# Substitutions in a minibinder directed at a GFA family protein

The starting design is a 71-residue minibinder that lays a short strand and three helices against its target, a GFA family protein from Alphaproteobacteria.

Target sequence: MRTRRVSVIFGGEEMEIHEGGCLCGQVRFRTAGQPLRVTICHCRFCQKATGSAYMVEPIFNAGDLAITAGAPKTFDRVSEGSGQAVHVHFCARCGTKLWLSFDRFADVVGVYAGVFDDPCWFEISPATARHIFVDAAREDSVLPPGFPVYRQHAVTNDGAPCEATVHDGFHLVGRGGR

Starting binder sequence: MTVIMNLKELLRWMLEDIANTIEEEAENRGGELSPEEVREVARRVLRGFLKSPNHRRALRASLEEEERRRQ

The predicted pose of the binder on its target:
Amino acid sequence: MRTRRVSVIFGGEEMEIHEGGCLCGQVRFRTAGQPLRVTICHCRFCQKATGSAYMVEPIFNAGDLAITAGAPKTFDRVSEGSGQAVHVHFCARCGTKLWLSFDRFADVVGVYAGVFDDPCWFEISPATARHIFVDAAREDSVLPPGFPVYRQHAVTNDGAPCEATVHDGFHLVGRGGR
Amino acid sequence: MTVIMNLKELLRWMLEDIANTIEEEAENRGGELSPEEVREVARRVLRGFLKSPNHRRALRASLEEEERRRQ
């Protein structure tokens, strides 16, 4: 498993590039720079969209993501939380989900972390990441200490911040002690 | 790995992104885009590119480099 990291210099300015794509290789993309943040979303939409327990979603400025080969297809879903459309970009040949775009947040995209060629190139830490929609998480989920945790959205529909919980130790979402 | 690129290559990246995004939009709409739709996609991609601090810094640096070469 070969990790590939590319730095590009334009007039003395360095820009870090990370590449990814779908399982069959038809759709390729690149991102510029570090993610703005990483959202770890336990909501039912993200569970279904990933076929997994949660989505690890590095967020980028929309202009920092570029398609470099092929053309993904888009599946549109109205978000139950905001009432706004969320667009799932995926490879029509192999079904791999690549990134999300949002009518409510048109300036950003959320990449499915696992589609990067090096899925660990960005940091997941209390300073960079947060867990959201933990009310919908699997009961057997264990949340790490130090991370901001939100029962639902991190912001209200009007954009105001919600209150986060930060656990001192590993926290079983579970039943009972919830 | 480090690659040095000039203004022409940065502009090629932007145009490539526009072209590929137009193709994605055409696929999603089941056909060719109208000229107005093509212009809308191009404006949106360009605006996103120029809103990116990463690309703004790259563009500014590339333009300054080209200006120095012409002196």
């Amino acid at each position: 498993m070969r990790t590939r990291r590319v730095s590009v210099i334009f007039g003395g300015e360095e820009m870090e590039i990370h590449e990814g794509g779908c399982l069959c290789g038809q759709v390729r993309f690149r991102t510029a720079g570090q993610p703005l943040r990483v959202t770890i979303c336990h909501c039912r939409f993200c569970q279904k969209a990933t076929g997994s327990a949660y989505m690890v979603e590095p967020i980028f400025n929309a202009g920092d993501l570029a398609i470099t080969a092929g053309a993904p297809k888009t599946f549109d879903r109205v978000s139950e939380g905001s009432g706004q459309a969320v667009h799932v970009h995926f490879c029509a040949r192999c079904g791999t989900k690549l990134w999300l775009s949002f009518d409510r947040f048109a300036d950003v995209v959320g990449v499915y972390a696992g589609v990067f060629d090096d899925p660990c190139w960005f940091e997941i830490s209390p300073a960079t990441a947060r867990h959201i929609f933990v009310d919908a998480a699997r009961e057997d989920s264990v949340l790490p200490p130090g991370f901001p945790v939100y029962r639902q959205h991190a912001v209200t529909n009007d954009g105001a911040p919600c209150e986060a919980t930060v656990h001192d130790g590993f926290h079983l979402v579970g039943r009972g002690g919830r | 790995m480090t690659v040095i690129m000039n203004l022409k290559e940065l502009l090629r990246w932007m145009l490539e992104d526009i072209a590929n995004t137009i193709e994605e939009e055409a696929e999603n709409r089941g056909g060719e885009l109208s000229p107005e739709e093509v212009r809308e996609v191009a404006r949106r991609v360009l605006r996103g590119f120029l809103k990116s601090p990463n690309h703004r810094r790259a563009l500014r640096a590339s333009l300054e480099e080209e200006e120095r070469r012409r002196q």

All structures and outcomes here are computed predictions, not laboratory measurements. Binder Met1, Val3 and Met5 pair through their backbones with target Arg5, Ser7 and Ile9. Binder Met5, Leu10, Trp13 and Ala58 gather around target Phe10. The first helix runs on past target Ile67 to Thr74, while binder Ser52, Asn54 and His55 hydrogen-bond to target Asp64. Each trial is compared with the parent sequence, the best design up to that point.

## Aspartate in place of Glu23, tryptophan of Glu24, glutamine of Ser52 and threonine of Ala61

These four substitutions are modeled together, and they appear to impair binding severely. In the parent sequence, Glu23 rests on target Ala71, Glu24 hydrogen-bonds to target Thr74 and His89, Ser52 bonds to target Asp64, and Ala61 meets target Gly11 and Glu13. The variant cannot be placed reliably, so the cause remains unresolved.

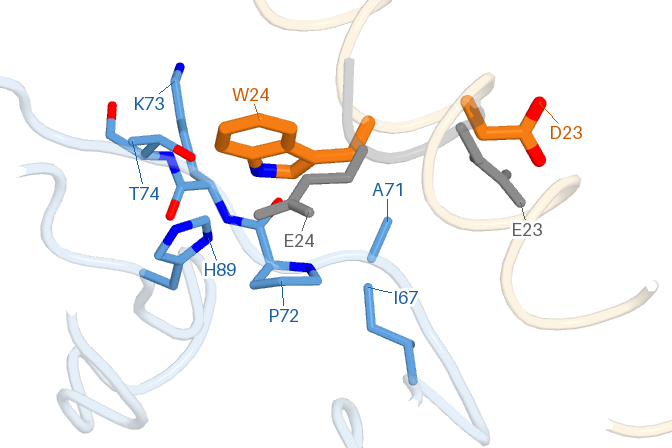
Trp24 and Asp23, overlaid on the parent pose near target Ile67, Ala71 and Thr74, with old side chains gray, new ones orange and target residues blue. These views use one predicted model apiece and draw its polar contacts as dashes; the text goes by what most predictions agree on, which may be fewer bonds.

## Glutamate in place of Met1

Following this substitution, the complex shows essentially unchanged predicted binding. The backbone bond to target Ser7 persists while that to Arg5 disappears, suggesting that the latter is dispensable.

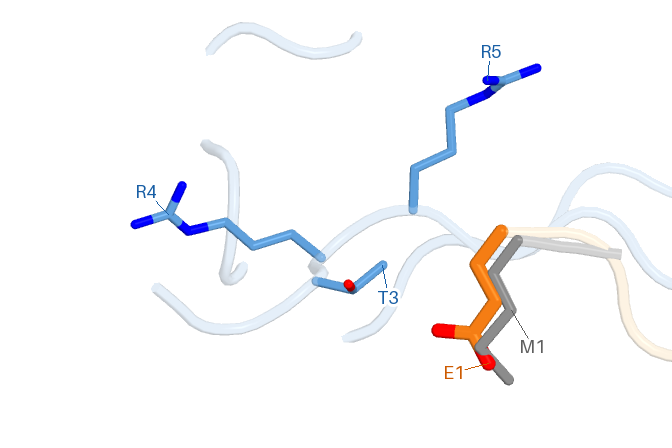
Glutamate in place of Met1, beside target Thr3, Arg4 and Arg5.

## Aspartate in place of Asn6, glutamine of Asn28 and arginine of Gly48

There is reason to expect that these substitutions make binding neither stronger nor weaker. Residue 6 still only grazes target Phe10. Gln28 keeps the hydrogen bonds to target Thr74 but leaves Lys73, while Arg48 settles on target Ala62 and Gly63, where glycine made little contact.

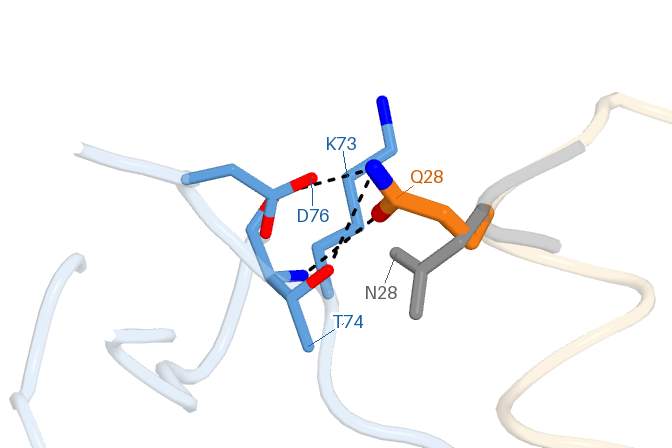
Glutamine in place of Asn28, beside target Lys73, Thr74 and Asp76.

## Glutamine in place of Met1

What is modeled here is glutamine in place of Met1, and it appears to leave binding unaffected. The backbone again holds target Ser7 and releases Arg5, while binder Asp17 gains a bond to the backbone of target Ile67.

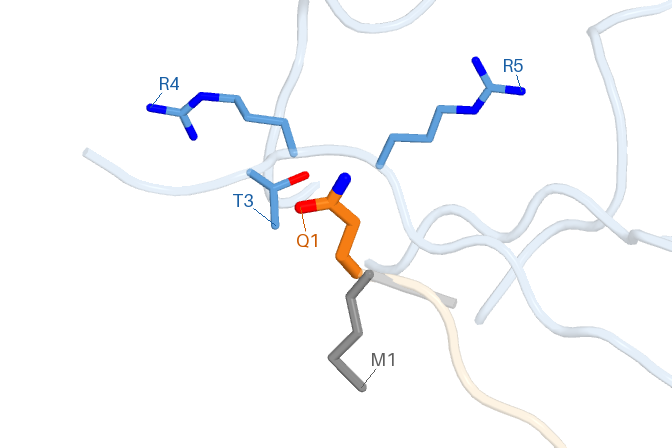
Glutamine in place of Met1, beside target Thr3, Arg4 and Arg5.

## Methionine in place of His55

With methionine in place of His55, the complex shows improved predicted binding. Histidine lies against target Met15 and hydrogen-bonds to target Asp64 and the Gly63 backbone. Methionine keeps only the Met15 contact, which binder Trp13 now loses. A flexible nonpolar side chain may suit this site because it costs less to withdraw from water. Met55 is carried forward.

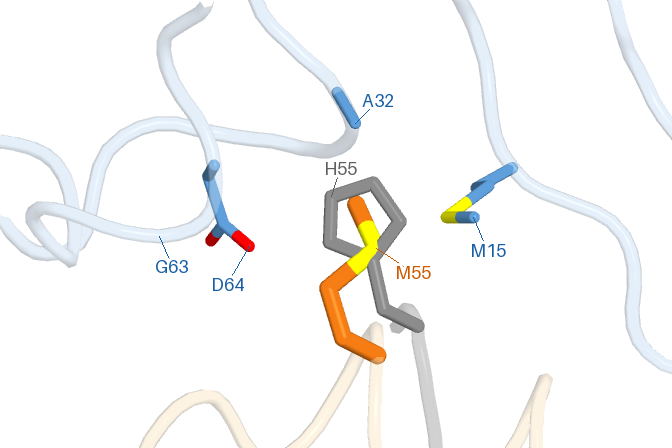
Methionine in place of His55, among target Met15, Ala32, Gly63 and Asp64.

## Glutamine in place of Asp17, valine of Glu24 and asparagine of Gly48

These substitutions are expected to make binding stronger. Gln17 stays on target Ala66 and adds a bond to the Leu65 backbone. Val24 trades a hydrogen bond to target His89 for contact with Ala71, alongside Ile67 and Pro72, and Asn48 reaches target Ala62. Binder Asn28 shifts its bonding from target Thr74 to the Pro72 backbone.

Removing two carboxylates from a largely nonpolar surface plausibly helps, although no substitution is tested alone. All three enter the parent sequence.

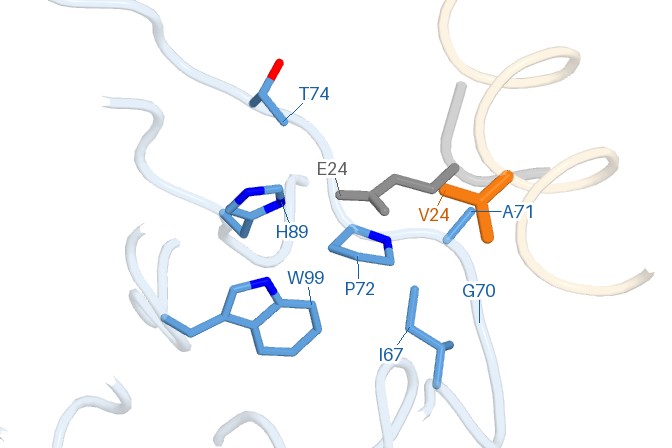
Valine in place of Glu24, near target Ile67, Ala71, Pro72 and His89.

## Aspartate in place of Asn48, valine of Pro53 and leucine of Ser62

Modeled together, these substitutions appear to impair binding. Asp48 stays on target Ala62, and two marginal positions engage: Val53 bonds through its backbone to target Asn61, and Leu62 meets target Phe10. Binder Met55, however, loses target Met15. That loss, or the new charge near target Asp107, may outweigh the gains.

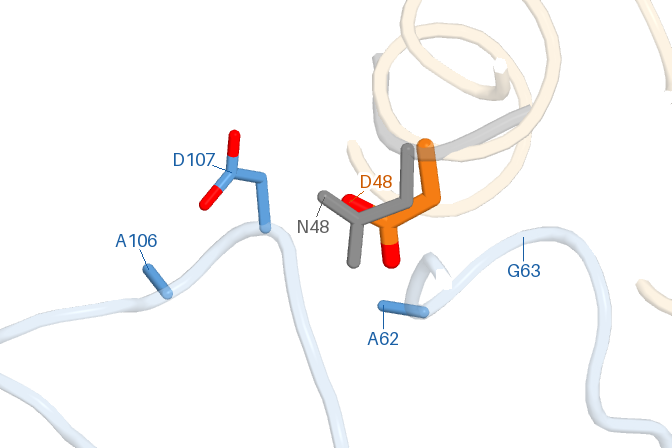
Aspartate in place of Asn48, near target Ala62, Gly63 and Asp107.

## Glutamine in place of Thr21

Following this substitution, predicted binding is about the same. Threonine has no persistent target contact, and the longer glutamine merely brushes target Ile67.

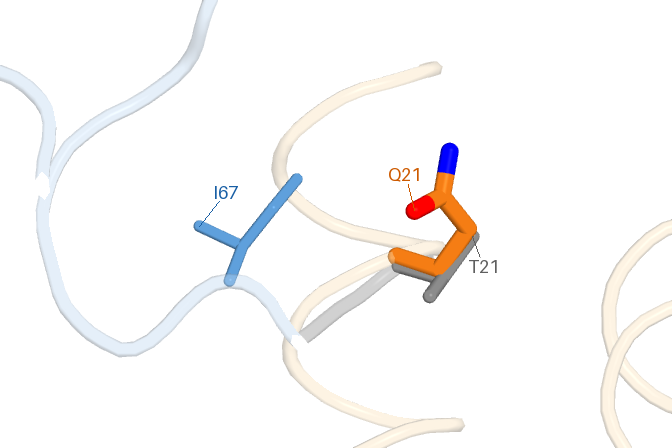
Glutamine in place of Thr21, beside target Ile67.

## Isoleucine in place of Val3

There is reason to expect that this substitution neither strengthens nor weakens binding. Both residues favor strands and make the same backbone bonds to target Ser7 and Ile9, so the extra carbon probably matters little.

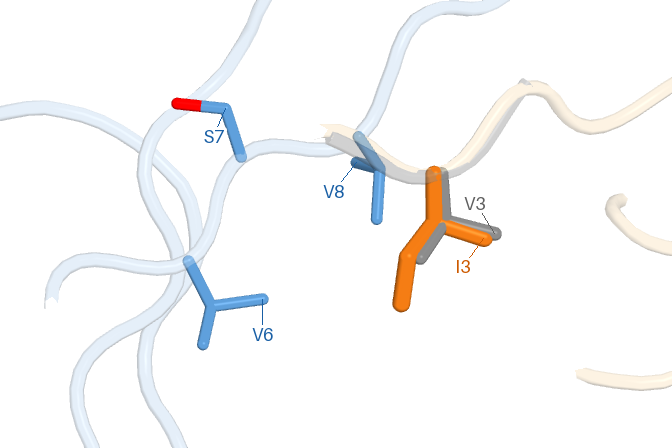
Isoleucine in place of Val3, along target Val6, Ser7 and Val8.

## Tyrosine in place of Trp13, methionine of Gln17, tryptophan of Met55 and glutamine of Ala61

As modeled, this combination appears to impair binding greatly. Trp13 covers target Val8, Phe10 and Ile17, all of which tyrosine abandons for Arg30. Met17 loses the bond to the target Leu65 backbone. Trp55 adds contacts with target Ala32 and Gly63, and Gln61 moves from target Gly11 to Phe10 and Glu13. Uncovering the hydrophobic patch is a plausible cause, but the effects cannot be separated.

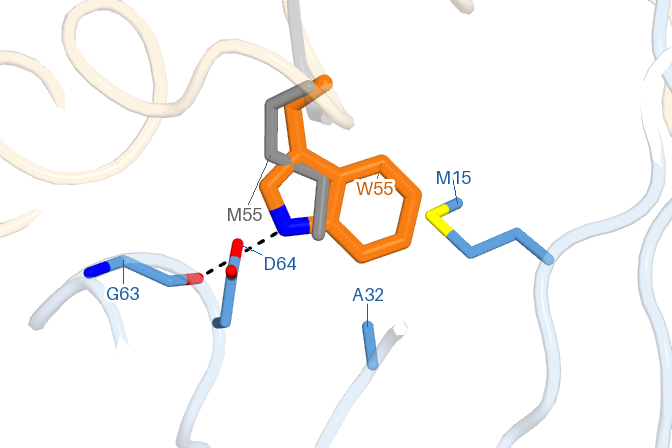
Tryptophan in place of Met55, among target Met15, Ala32, Gly63 and Asp64.

## Glutamate in place of Met1, in the current parent sequence

Following this substitution, the complex again shows unchanged predicted binding. This time the bonds to target Arg5 and Ser7 both survive, consistent with a position that works through its backbone.

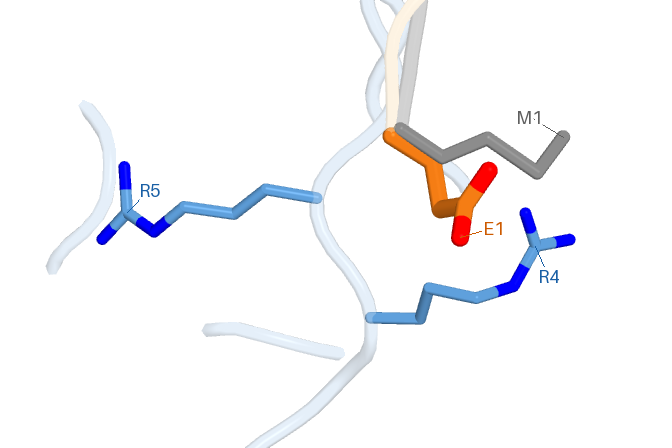
Glutamate in place of Met1, beside target Arg4 and Arg5.

## Isoleucine in place of Met5, tryptophan of Leu10 and isoleucine of Pro53

These substitutions are expected to make binding weaker. Ile5 preserves the contacts with target Val8, Ile9 and Phe10, Trp10 still meets target Phe10, and residue 53 remains peripheral. The contacts do not explain the decline.

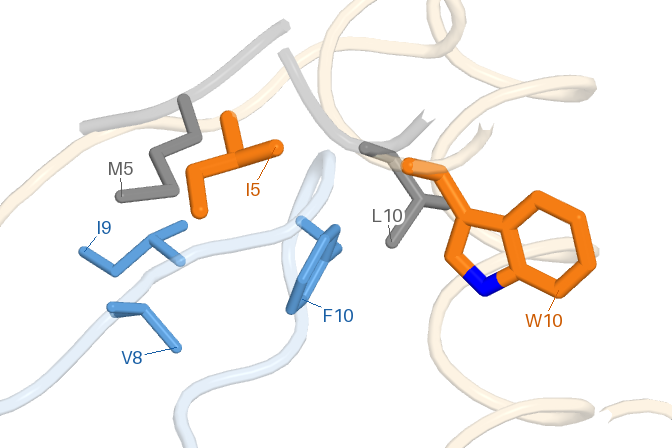
Isoleucine in place of Met5 and tryptophan of Leu10, against target Val8, Ile9 and Phe10.

## Histidine in place of Leu10, aspartate of Asn20 and tyrosine of Asn28

What is modeled here appears to impair binding severely. In the parent sequence, Leu10 rests on target Phe10, while Asn20 and Asn28 bond to the target backbone at Ile67 and Pro72. No dependable arrangement emerges for the variant. Histidine's polarity, aspartate's lack of a hydrogen-bond donor and tyrosine's bulk could each contribute.

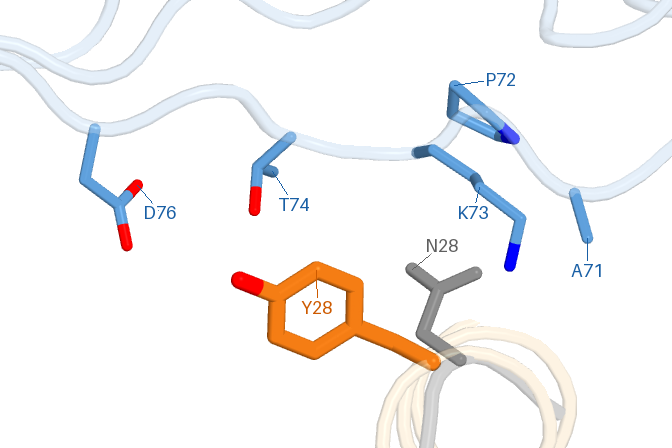
Tyrosine in place of Asn28, overlaid on the parent pose near target Pro72, Lys73 and Thr74.

## Phenylalanine in place of Leu10

Following this substitution, the complex shows impaired predicted binding. The new ring contacts target Phe10 as leucine does, but binder Trp13 exchanges target Val8 for Met15. Rings may fit this cluster poorly, a reading consistent with the variants containing tryptophan or histidine here.

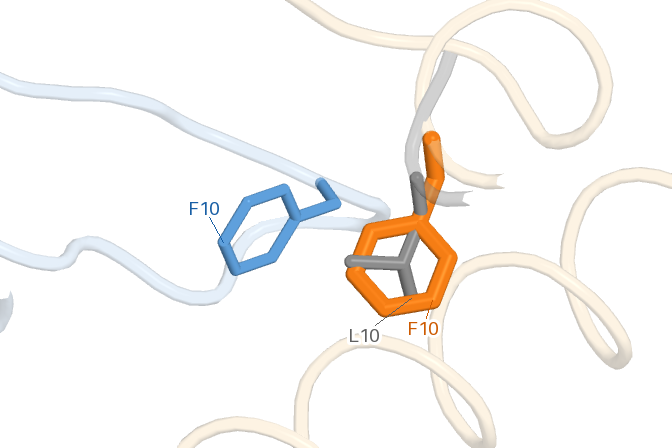
Phenylalanine in place of binder Leu10, against target Phe10.

## Aspartate in place of Glu9, valine of Met14, glutamine of Thr21 and valine of Glu27

There is reason to expect that these substitutions make binding stronger. Val27 rests on target Ala71 as glutamate does, perhaps matching that nonpolar partner better. Asp9 and Gln21 newly graze target Phe10 and Ile67, respectively, and residue 14 still lacks a stable target contact.

Elsewhere, binder Ile4 gains target Ile9, Gln17 and Asn28 gain bonds to the target backbone at Ile67 and Thr74, and Trp13 loses target Ile17. Gln21 alone is neutral, but the credit cannot be assigned further. All four are retained.

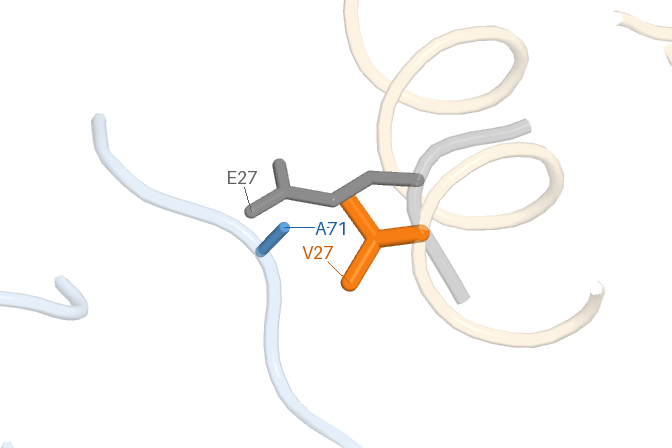
Valine in place of Glu27, beside target Ala71.

## The resulting design and the target's preferences

The best design carries Asp9, Val14, Gln17, Gln21, Val24, Val27, Asn48 and Met55. Its interface is modeled with confidence, and its predicted binding is far better than that of the starting design.

Final binder sequence: MTVIMNLKDLLRWVLEQIANQIEVEAVNRGGELSPEEVREVARRVLRNFLKSPNMRRALRASLEEEERRRQ

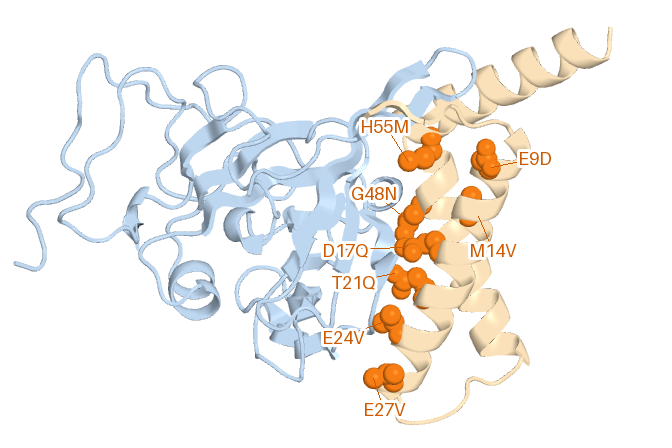
The final complex, with the target pale blue, the binder pale orange and side chains that differ from the start as orange spheres.

The predictions favor a binder strand paired with target Arg5 to Ile9, with some side-chain freedom at positions 1 and 3, and a hydrophobic cluster of Met5, Leu10 and Trp13 around target Phe10. Along the first helix they favor amides at 17, 20 and 28 that bond to the target backbone, and small nonpolar residues at 24 and 27 against target Ala71. Flexible, nonpolar Met55 suits target Met15, while Ser52 and Asn54 bond to target Asp64, and Lys51 and Arg57 form salt bridges with target Asp107 and Glu13.

The predictions disfavor aromatic rings at binder position 10. Less certainly, because the evidence comes from combined substitutions, they also disfavor replacing Trp13, placing bulky rings at 24 or 28, and introducing aspartate at 20 or 48.